The surface that the binder covered on its target, a DUF2262 domain-containing protein from an unclassified Psychrobacillus, was rich in aromatic and acidic side chains. Helices and loops formed most of it, with a small contribution from a strand. The binder was a helical minibinder of 71 residues.

Target sequence: MNSSIYSDALGLFSYDERTKKFKNCEGNIFWSLNSNNIVDAKQLLLIAESLFTSIEIFHKQVGTSVAAYLLDYKNDFWPEYDENDPTLSWDAVDAGDYNITHEKFVSSITLYDVVISKEVINCEFHDGDLFGGHRIHATFSHDLKILEASI

Starting binder sequence: MDIYEGFNEEEIKAVELVLEYIKENGMMEDLKIHLSIEEIDEVRRYLFSKGVSDEIFKKALRRVLYKYRER

In silico complex, binder last:
Amino acid sequence: MNSSIYSDALGLFSYDERTKKFKNCEGNIFWSLNSNNIVDAKQLLLIAESLFTSIEIFHKQVGTSVAAYLLDYKNDFWPEYDENDPTLSWDAVDAGDYNITHEKFVSSITLYDVVISKEVINCEFHDGDLFGGHRIHATFSHDLKILEASI
Amino acid sequence: MDIYEGFNEEEIKAVELVLEYIKENGMMEDLKIHLSIEEIDEVRRYLFSKGVSDEIFKKALRRVLYKYRER
């Protein structure tokens, strides 16, 4: 039998046997409650609802934290140069002439997937071509302190 | 663009150390390189153990990634 959890804010979560999570899409985000136990999943749902209630704050907090975590790696190893520019030089690259700003990083990425677990929240972002189309993965505490980010 | 353009002997050595480590540790697949942040830190520590400064490491790895990065 399929198990379901209803949320006025986030809609109907259905248990997905393949991923073993309760799942639904709302606000252009795929939400997952990482439990196979409906009682525990209802507790995780409270966290998801709290984030969704202040969705603009949530977007800003996680996007800003990812940028703070990854900006130096972006600029050091994924500089934004046009390989077809005949004036391109390694001196300019090494000088940071093709670095991007924190604000450009934040505006380029898009949150699309959130997994709520007992101790952490995992987010995935579209990279906005900052990292050649690789998705950005980030792990947060329940109070939205960033623990790790990767590409 | 020539991977060694403008580099002195120290910088050339750093590029060779980066390439050596990446190849010996299976970090290249199908003549392409994609390094996780953890793998970049691994290469950084290797070059540091060989006396290569962080500034020179970054310059060397940037050249290698430009040549071999999957597009």

At the start, Ile37 and Ile40 of the binder's third helix lay against a patch formed by the target's Leu70, Tyr73 and Phe77. Its fourth helix brought Leu61 and Leu65 to target Phe77, Tyr66 to target Tyr81 and Trp90, and a group of lysines and arginines to target Asp76, Trp90 and Asp94. From the binder's loops, Met1 reached target Leu88 and Trp90, His34 reached target Ile151, and Arg69 reached target Phe77 and Trp78.

Every structure and outcome described here came from computational prediction, and none was measured in an experiment. Each design was made from the incumbent, the best design up to that point, and judged against it.

The first design changed Arg44 to Pro, Lys58 to Glu and Arg63 to Val, and its predicted binding was much weaker. The binder could no longer be placed reliably on the target. In the fourth helix, Lys58 had formed a salt bridge with target Asp76, and Arg63 had rested on target Trp90. A glutamate might repel that aspartate, a valine offered the tryptophan less surface, and a proline might distort the third helix, but these possible costs could not be separated.

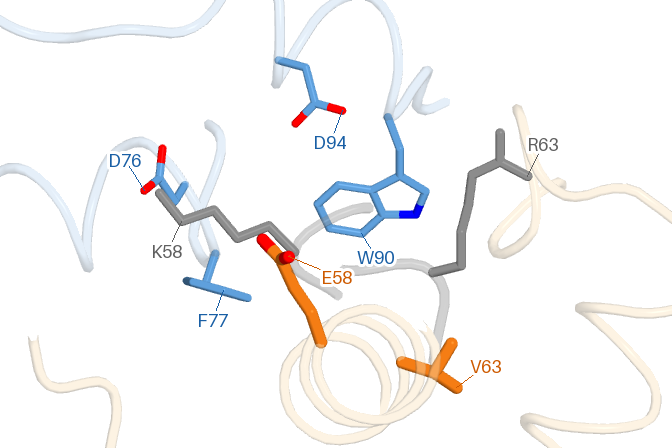
Lys58 to Glu and Arg63 to Val, with old side chains in gray, new ones in orange and target Asp76, Phe77, Trp90 and Asp94 in blue. These views use one predicted model apiece and draw its polar contacts as dashes; the description keeps to bonds found in a majority of the models.

Mutating Arg44 to Ile alone weakened predicted binding. Neither side chain made a lasting contact with the target from this third-helix position, so the contacts did not explain the loss.

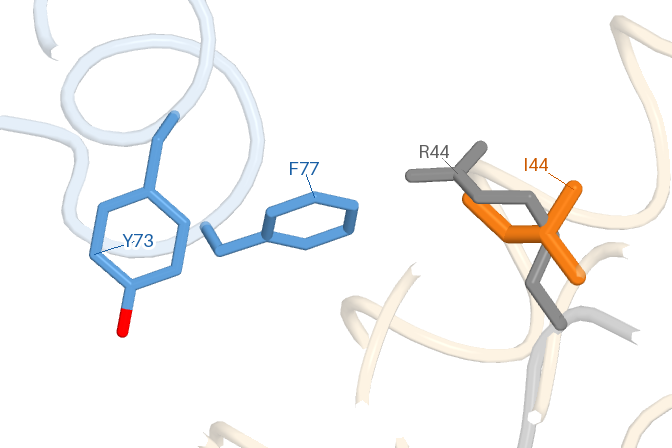
Arg44 to Ile, shown with target Tyr73 and Phe77.

With Ile37 to Leu, Asp41 to Leu and Arg69 to Tyr together, predicted binding fell sharply. Leu37 still met target Tyr73 but exchanged target Leu70 for target Tyr69, while binder position 41 had no regular partner before or after. The binder's new tyrosine kept the contact with target Trp78 but lacked the arginine's hydrogen bond to the backbone of target Phe77. That missing bond was one plausible cause, though no mutation was isolated.

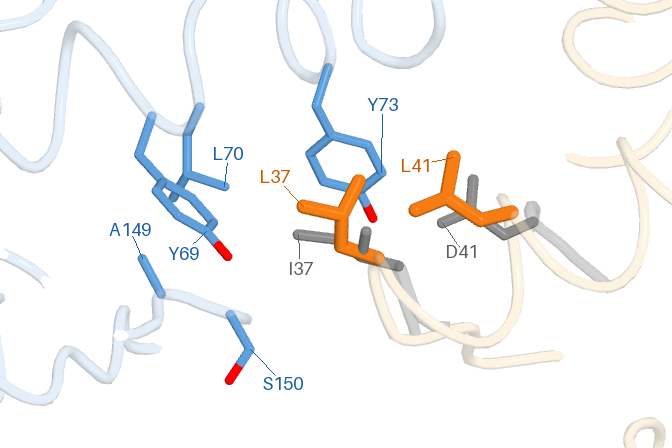
Ile37 to Leu and Asp41 to Leu, with target Tyr69, Leu70 and Tyr73.

Leu61 to Thr left predicted binding about the same and was not kept. The smaller, more polar threonine still touched target Phe77 from the fourth helix. Binder Phe57 now met that ring too, and binder Arg62 settled against target Asp76, which may have made up for the reduced hydrophobic surface.

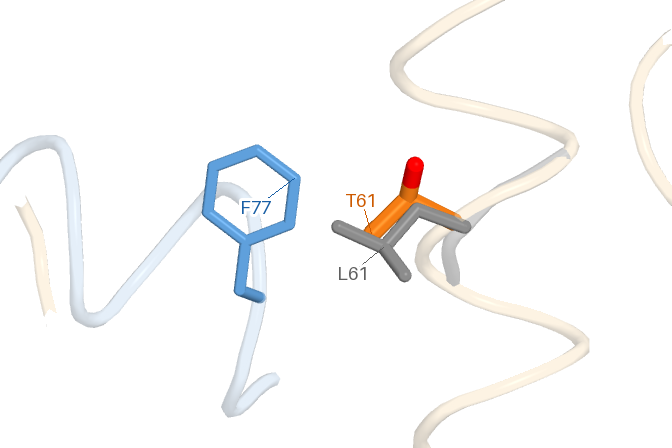
Leu61 to Thr beside target Phe77.

A design combining Lys58 to Tyr, Arg62 to Asn and Arg63 to Leu was predicted to bind far more weakly, and it yielded no trustworthy bound arrangement. Arg62 had hydrogen-bonded to the backbone of target Asp76, leaned on target Trp90 and Val93, and formed a salt bridge with target Asp94. Removing its charge along with those of Lys58 and Arg63 probably left the fourth helix poorly matched to this acidic surface.

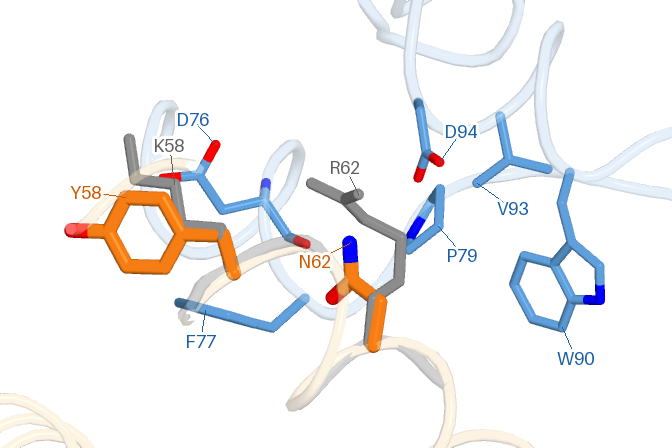
Arg62 to Asn and Lys58 to Tyr, laid onto the earlier design's pose, with target Asp76, Phe77, Trp90 and Asp94.

The single mutation Arg63 to Ile made predicted binding much weaker. Isoleucine still lay against target Trp90, which suggested that hydrophobic contact alone could not replace the arginine. The interface also shifted elsewhere. Binder Arg69 lost its hold on target Phe77 and Trp78, while binder His34, Ile37 and Ile40 gained contacts with target His134, Ile151 and Trp78, respectively.

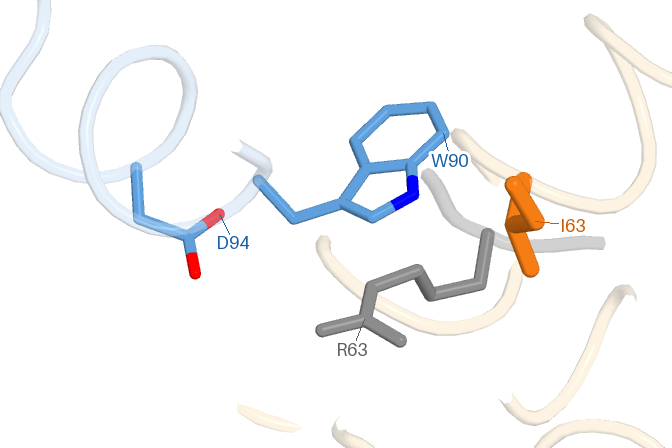
Arg63 to Ile, with target Trp90 and Asp94.

When the mutation was Arg63 to Gln, predicted binding was again far weaker, and the binder's position became uncertain. Glutamine is polar but neutral, and shorter than arginine. A reasonable inference was that this site favored a long, positively charged side chain, able to lie over the ring of target Trp90 in acidic surroundings.

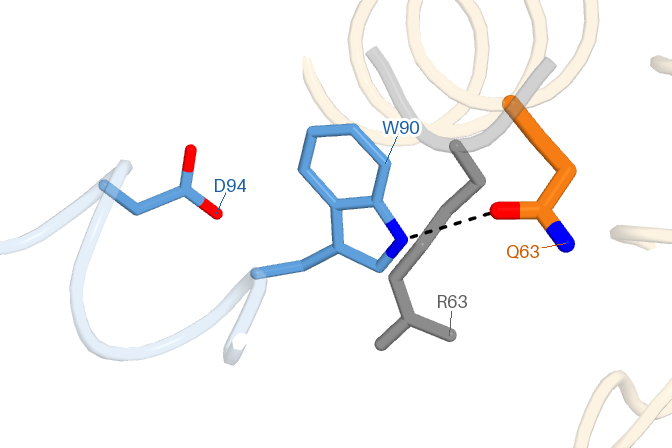
Arg63 to Gln, shown with target Trp90 and Asp94.

Ile37 to Lys, Lys59 to Asn and Arg69 to Ala together produced a large drop in predicted binding. Lys37 touched target Tyr69 in place of Leu70 and Tyr73. Asn59 only grazed target Asp94, where the lysine had rested, and Ala69 kept neither of the arginine's contacts. Binder Lys58 also stopped packing against target Asp76. A new salt bridge from binder Arg63 to target Asp94 apparently did not offset these scattered losses.

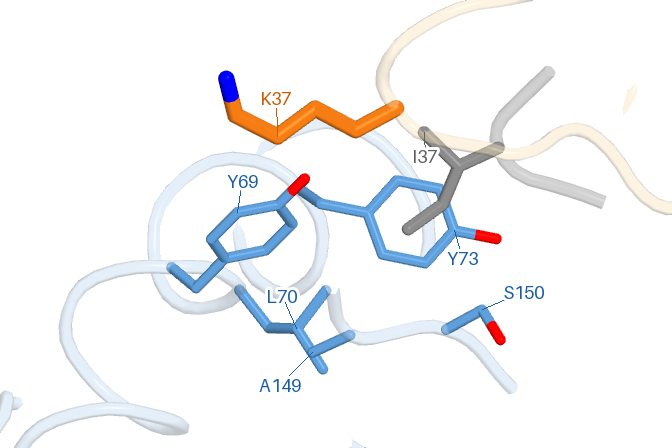
Ile37 to Lys, with target Tyr69, Leu70 and Tyr73.

Another design carried Ile40 to Val, Arg44 to Asn and Arg62 to Glu. Predicted binding was much weaker, and no dependable model of the complex emerged. The glutamate put a negative charge where arginine had paired with target Asp94, and the valine shortened a side chain that had reached target Tyr73 and Phe77. Repulsion was a likely contributor, although its share was unknown.

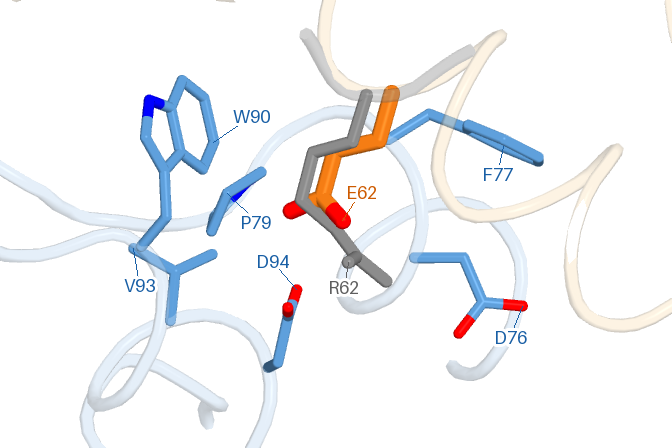
Arg62 to Glu among target Asp76, Trp90, Val93 and Asp94.

Changing Glu5 to Ala made no appreciable difference to predicted binding, and the starting design remained the incumbent. This position lay in the binder's opening loop, where neither side chain engaged the target consistently.

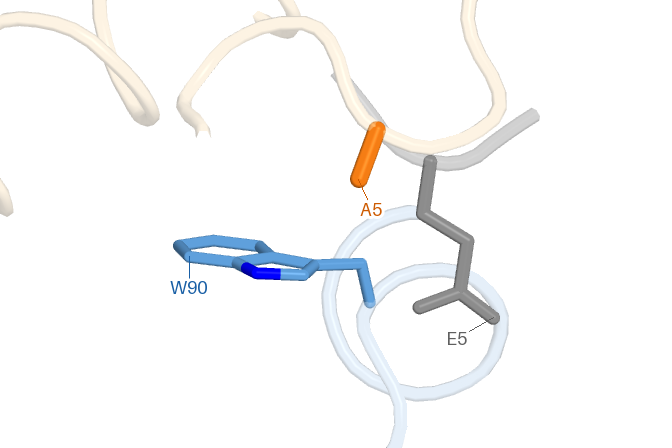
Glu5 to Ala, shown with target Trp90.

With His34 to Leu, Phe48 to Lys and Glu70 to Asp together, predicted binding was stronger, and this design became the incumbent. In the loop before the third helix, His34 had touched only target Ile151, whereas Leu34 reached target Trp78 and His134 as well. A backbone hydrogen bond also appeared between binder Asp2 and target Trp90. Binder positions 48 and 70 had no persistent contacts in either form. A better fit of leucine among aromatic and aliphatic neighbors was the most direct explanation, but the gain belonged to the three mutations as a set, and all were carried forward.

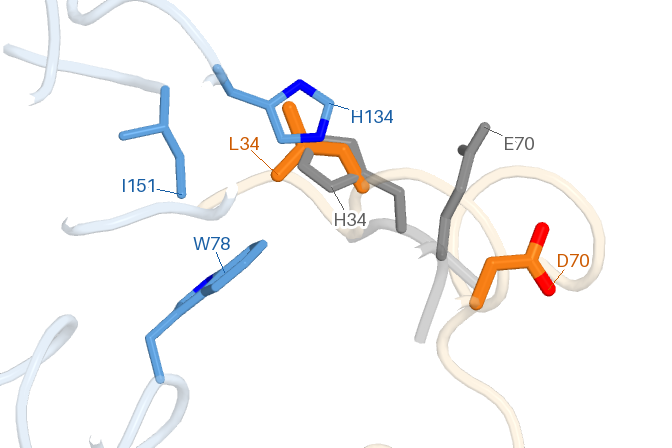
His34 to Leu and Glu70 to Asp, with target Trp78, His134 and Ile151.

On this new incumbent, Arg63 to Tyr greatly weakened predicted binding. The tyrosine did not maintain the contact with target Trp90. Binder Met1 also came away from target Ser89 and Trp90, and the backbone hydrogen bond of binder Asp2 disappeared. The arginine may therefore have helped to seat the binder's N terminus against the same tryptophan.

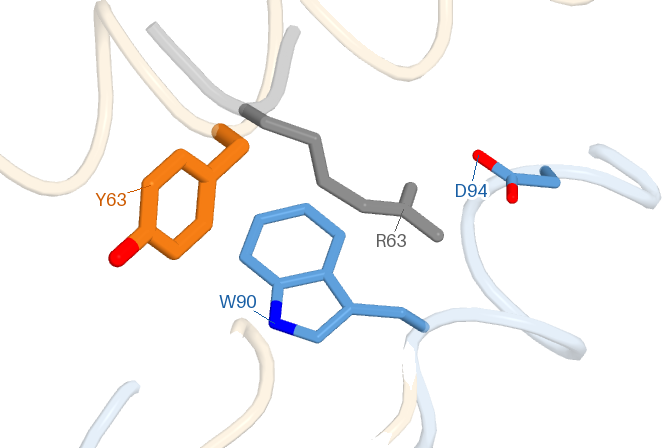
Arg63 to Tyr, with target Trp90 and Asp94.

Arg63 to Asp likewise gave far weaker predicted binding, with no convincing placement of the binder. A short, negative side chain seemed ill suited both to covering target Trp90 and to sitting near target Asp94. With the aliphatic, amide and aromatic replacements, it pointed to a preference for arginine's combination of reach, shape and charge.

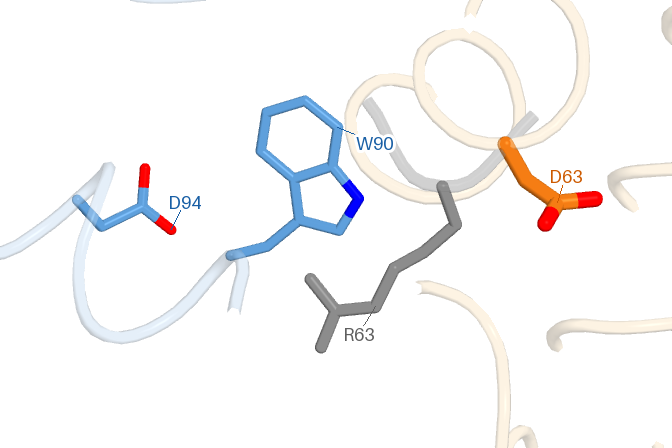
Arg63 to Asp, shown with target Trp90 and Asp94.

After the mutation of Arg62 to Ser, predicted binding dropped steeply. Arginine had linked the backbone of target Asp76 to the carboxylate of target Asp94, while serine merely brushed target Asp76, Phe77 and Tyr81. Other contacts went too: binder Leu34 with target His134, binder Lys59 with target Asp94, and the hydrogen bond from binder Arg69 to target Phe77. This isolated change suggested that Arg62 anchored the wider interface, consistent with the designs that had placed asparagine or glutamate there.

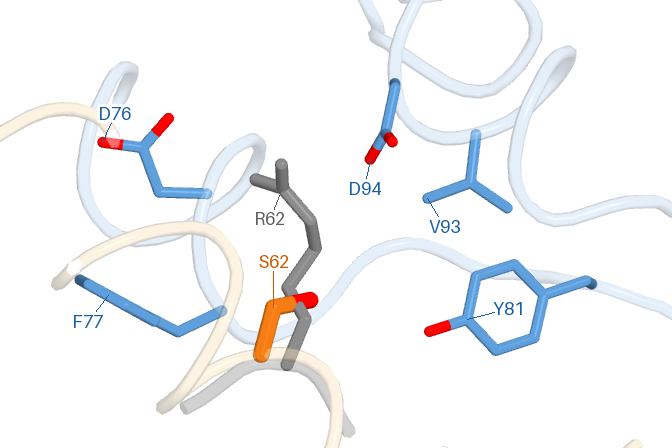
Arg62 to Ser among target Asp76, Phe77, Tyr81 and Asp94.

The combination of Glu38 to Lys, Leu65 to Val and Arg71 to Phe was predicted to bind much more weakly. Lys38 removed a close approach of like charges with target Glu148 but found no partner of its own. Val65 scarcely reached target Phe77, and Phe71, at the binder's C terminus, gave up a salt bridge with target Glu83. Those losses presumably outweighed any relief from repulsion.

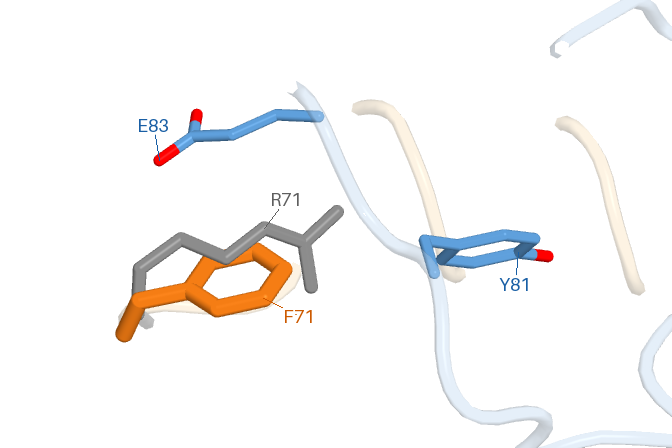
Arg71 to Phe, with target Tyr81 and Glu83.

Leu34 to Glu weakened predicted binding by a wide margin. Glutamate formed a hydrogen bond with target His134 but lost the leucine's packing against target Trp78, His134 and Ile151. Farther away, binder Met1 left target Ser89, and binder Asp2 lost its bond to target Trp90. The patch around binder position 34 appeared to value nonpolar surface over a hydrogen bond from a charged group.

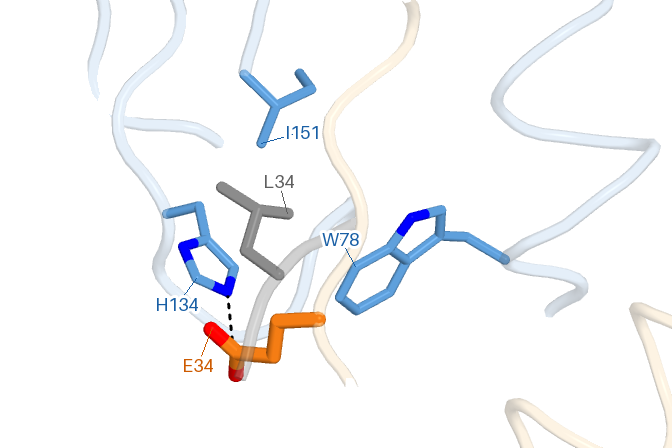
Leu34 to Glu beside target Trp78, His134 and Ile151.

Asp41 to Asn strengthened predicted binding, and the design took over as incumbent. Neither residue held a direct contact with the target from this third-helix position, so the effect was probably indirect. A backbone hydrogen bond appeared between binder Ile33 and target His134, and binder Glu38 no longer sat close to target Glu148. Shedding a negative charge may have eased the approach to an acidic target. Leucine had also removed that charge in a design with much weaker predicted binding, but two other mutations had accompanied it.

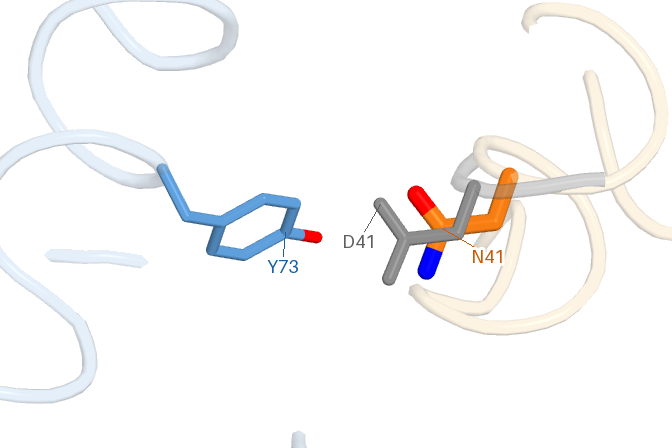
Asp41 to Asn, shown with target Tyr73.

A design with Glu11 to Gln, Ile12 to Lys and Leu65 to Phe had much weaker predicted binding. The two first-helix positions stayed out of regular contact with the target, and Phe65 met target Phe77 as leucine had. Binder Arg62 gained packing against target Trp90 and Val93, but the bond from binder Ile33 to target His134 was lost. The larger ring may have shifted the binder, or the lysine may have disturbed its fold.

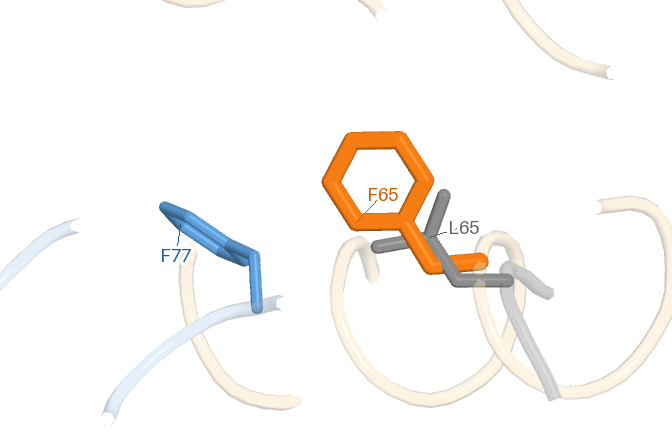
Leu65 to Phe beside target Phe77.

Combining Ile12 to Lys and Leu65 to Phe with Tyr21 to Phe also left predicted binding far weaker. Binder position 21, in the first helix, had no stable target contact either way. Phe65 again met target Phe77, and binder Ile33 again lost its hydrogen bond, while binder Arg62 traded packing against target Asp76 for a salt bridge. The repeated result cast suspicion on the two shared mutations without distinguishing between them.

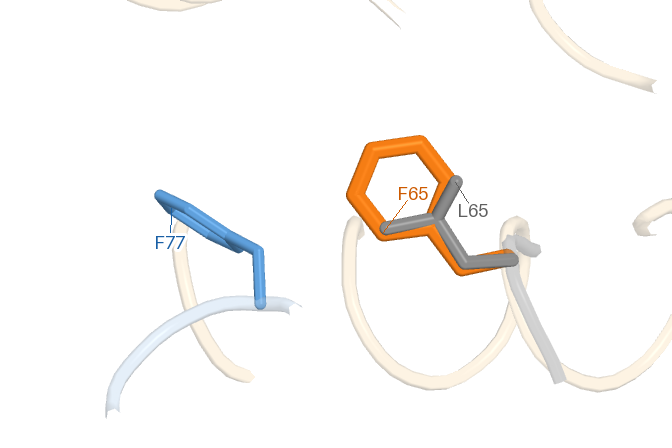
Leu65 to Phe, shown with target Phe77.

The best design overall was the incumbent carrying His34 to Leu, Asp41 to Asn, Phe48 to Lys and Glu70 to Asp. Its predicted binding was far stronger than that of the starting design, and its interface was modelled with confidence.

Final binder sequence: MDIYEGFNEEEIKAVELVLEYIKENGMMEDLKILLSIEEINEVRRYLKSKGVSDEIFKKALRRVLYKYRDR

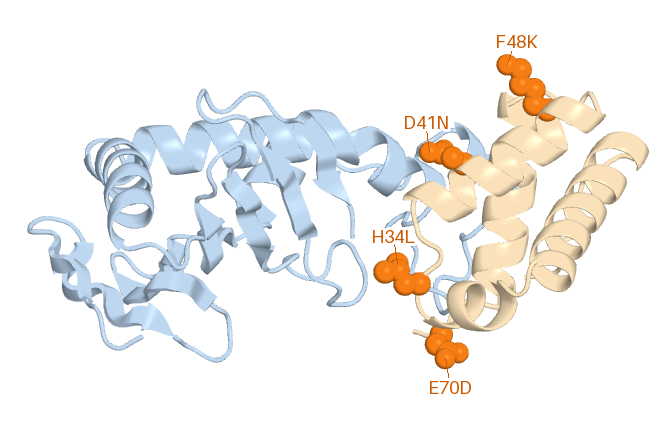
The whole final complex, with the target in pale blue, the binder in pale orange and the side chains that differ from the start as orange spheres.

Against this target, the predictions favored a positively charged fourth helix supported by aliphatic packing. The clearest preferences were for binder Arg62, spanning the target's Asp76 backbone and Asp94, and binder Arg63, lying against target Trp90. Every replacement of either came with much weaker predicted binding. Binder Lys58 at target Asp76, Lys59 at target Asp94, and Arg69 at target Phe77 and Trp78 also seemed worth keeping, although they were changed only in combinations. The same caution applied to binder Ile37, Ile40 and Leu65, which covered target Tyr73 and Phe77. Binder Leu61 tolerated threonine, while Met1 and Tyr66, both touching target Trp90, were never varied.

The predictions also favored a nonpolar leucine at binder position 34, against target His134 and Ile151, and asparagine over aspartate at binder position 41. They argued against acidic side chains at binder positions 34, 62 and 63, and against exchanging the central arginines for neutral residues, even ones that preserved a contact. Positions without a target contact were not automatically free to change, since replacing binder Arg44 with isoleucine was enough to weaken predicted binding.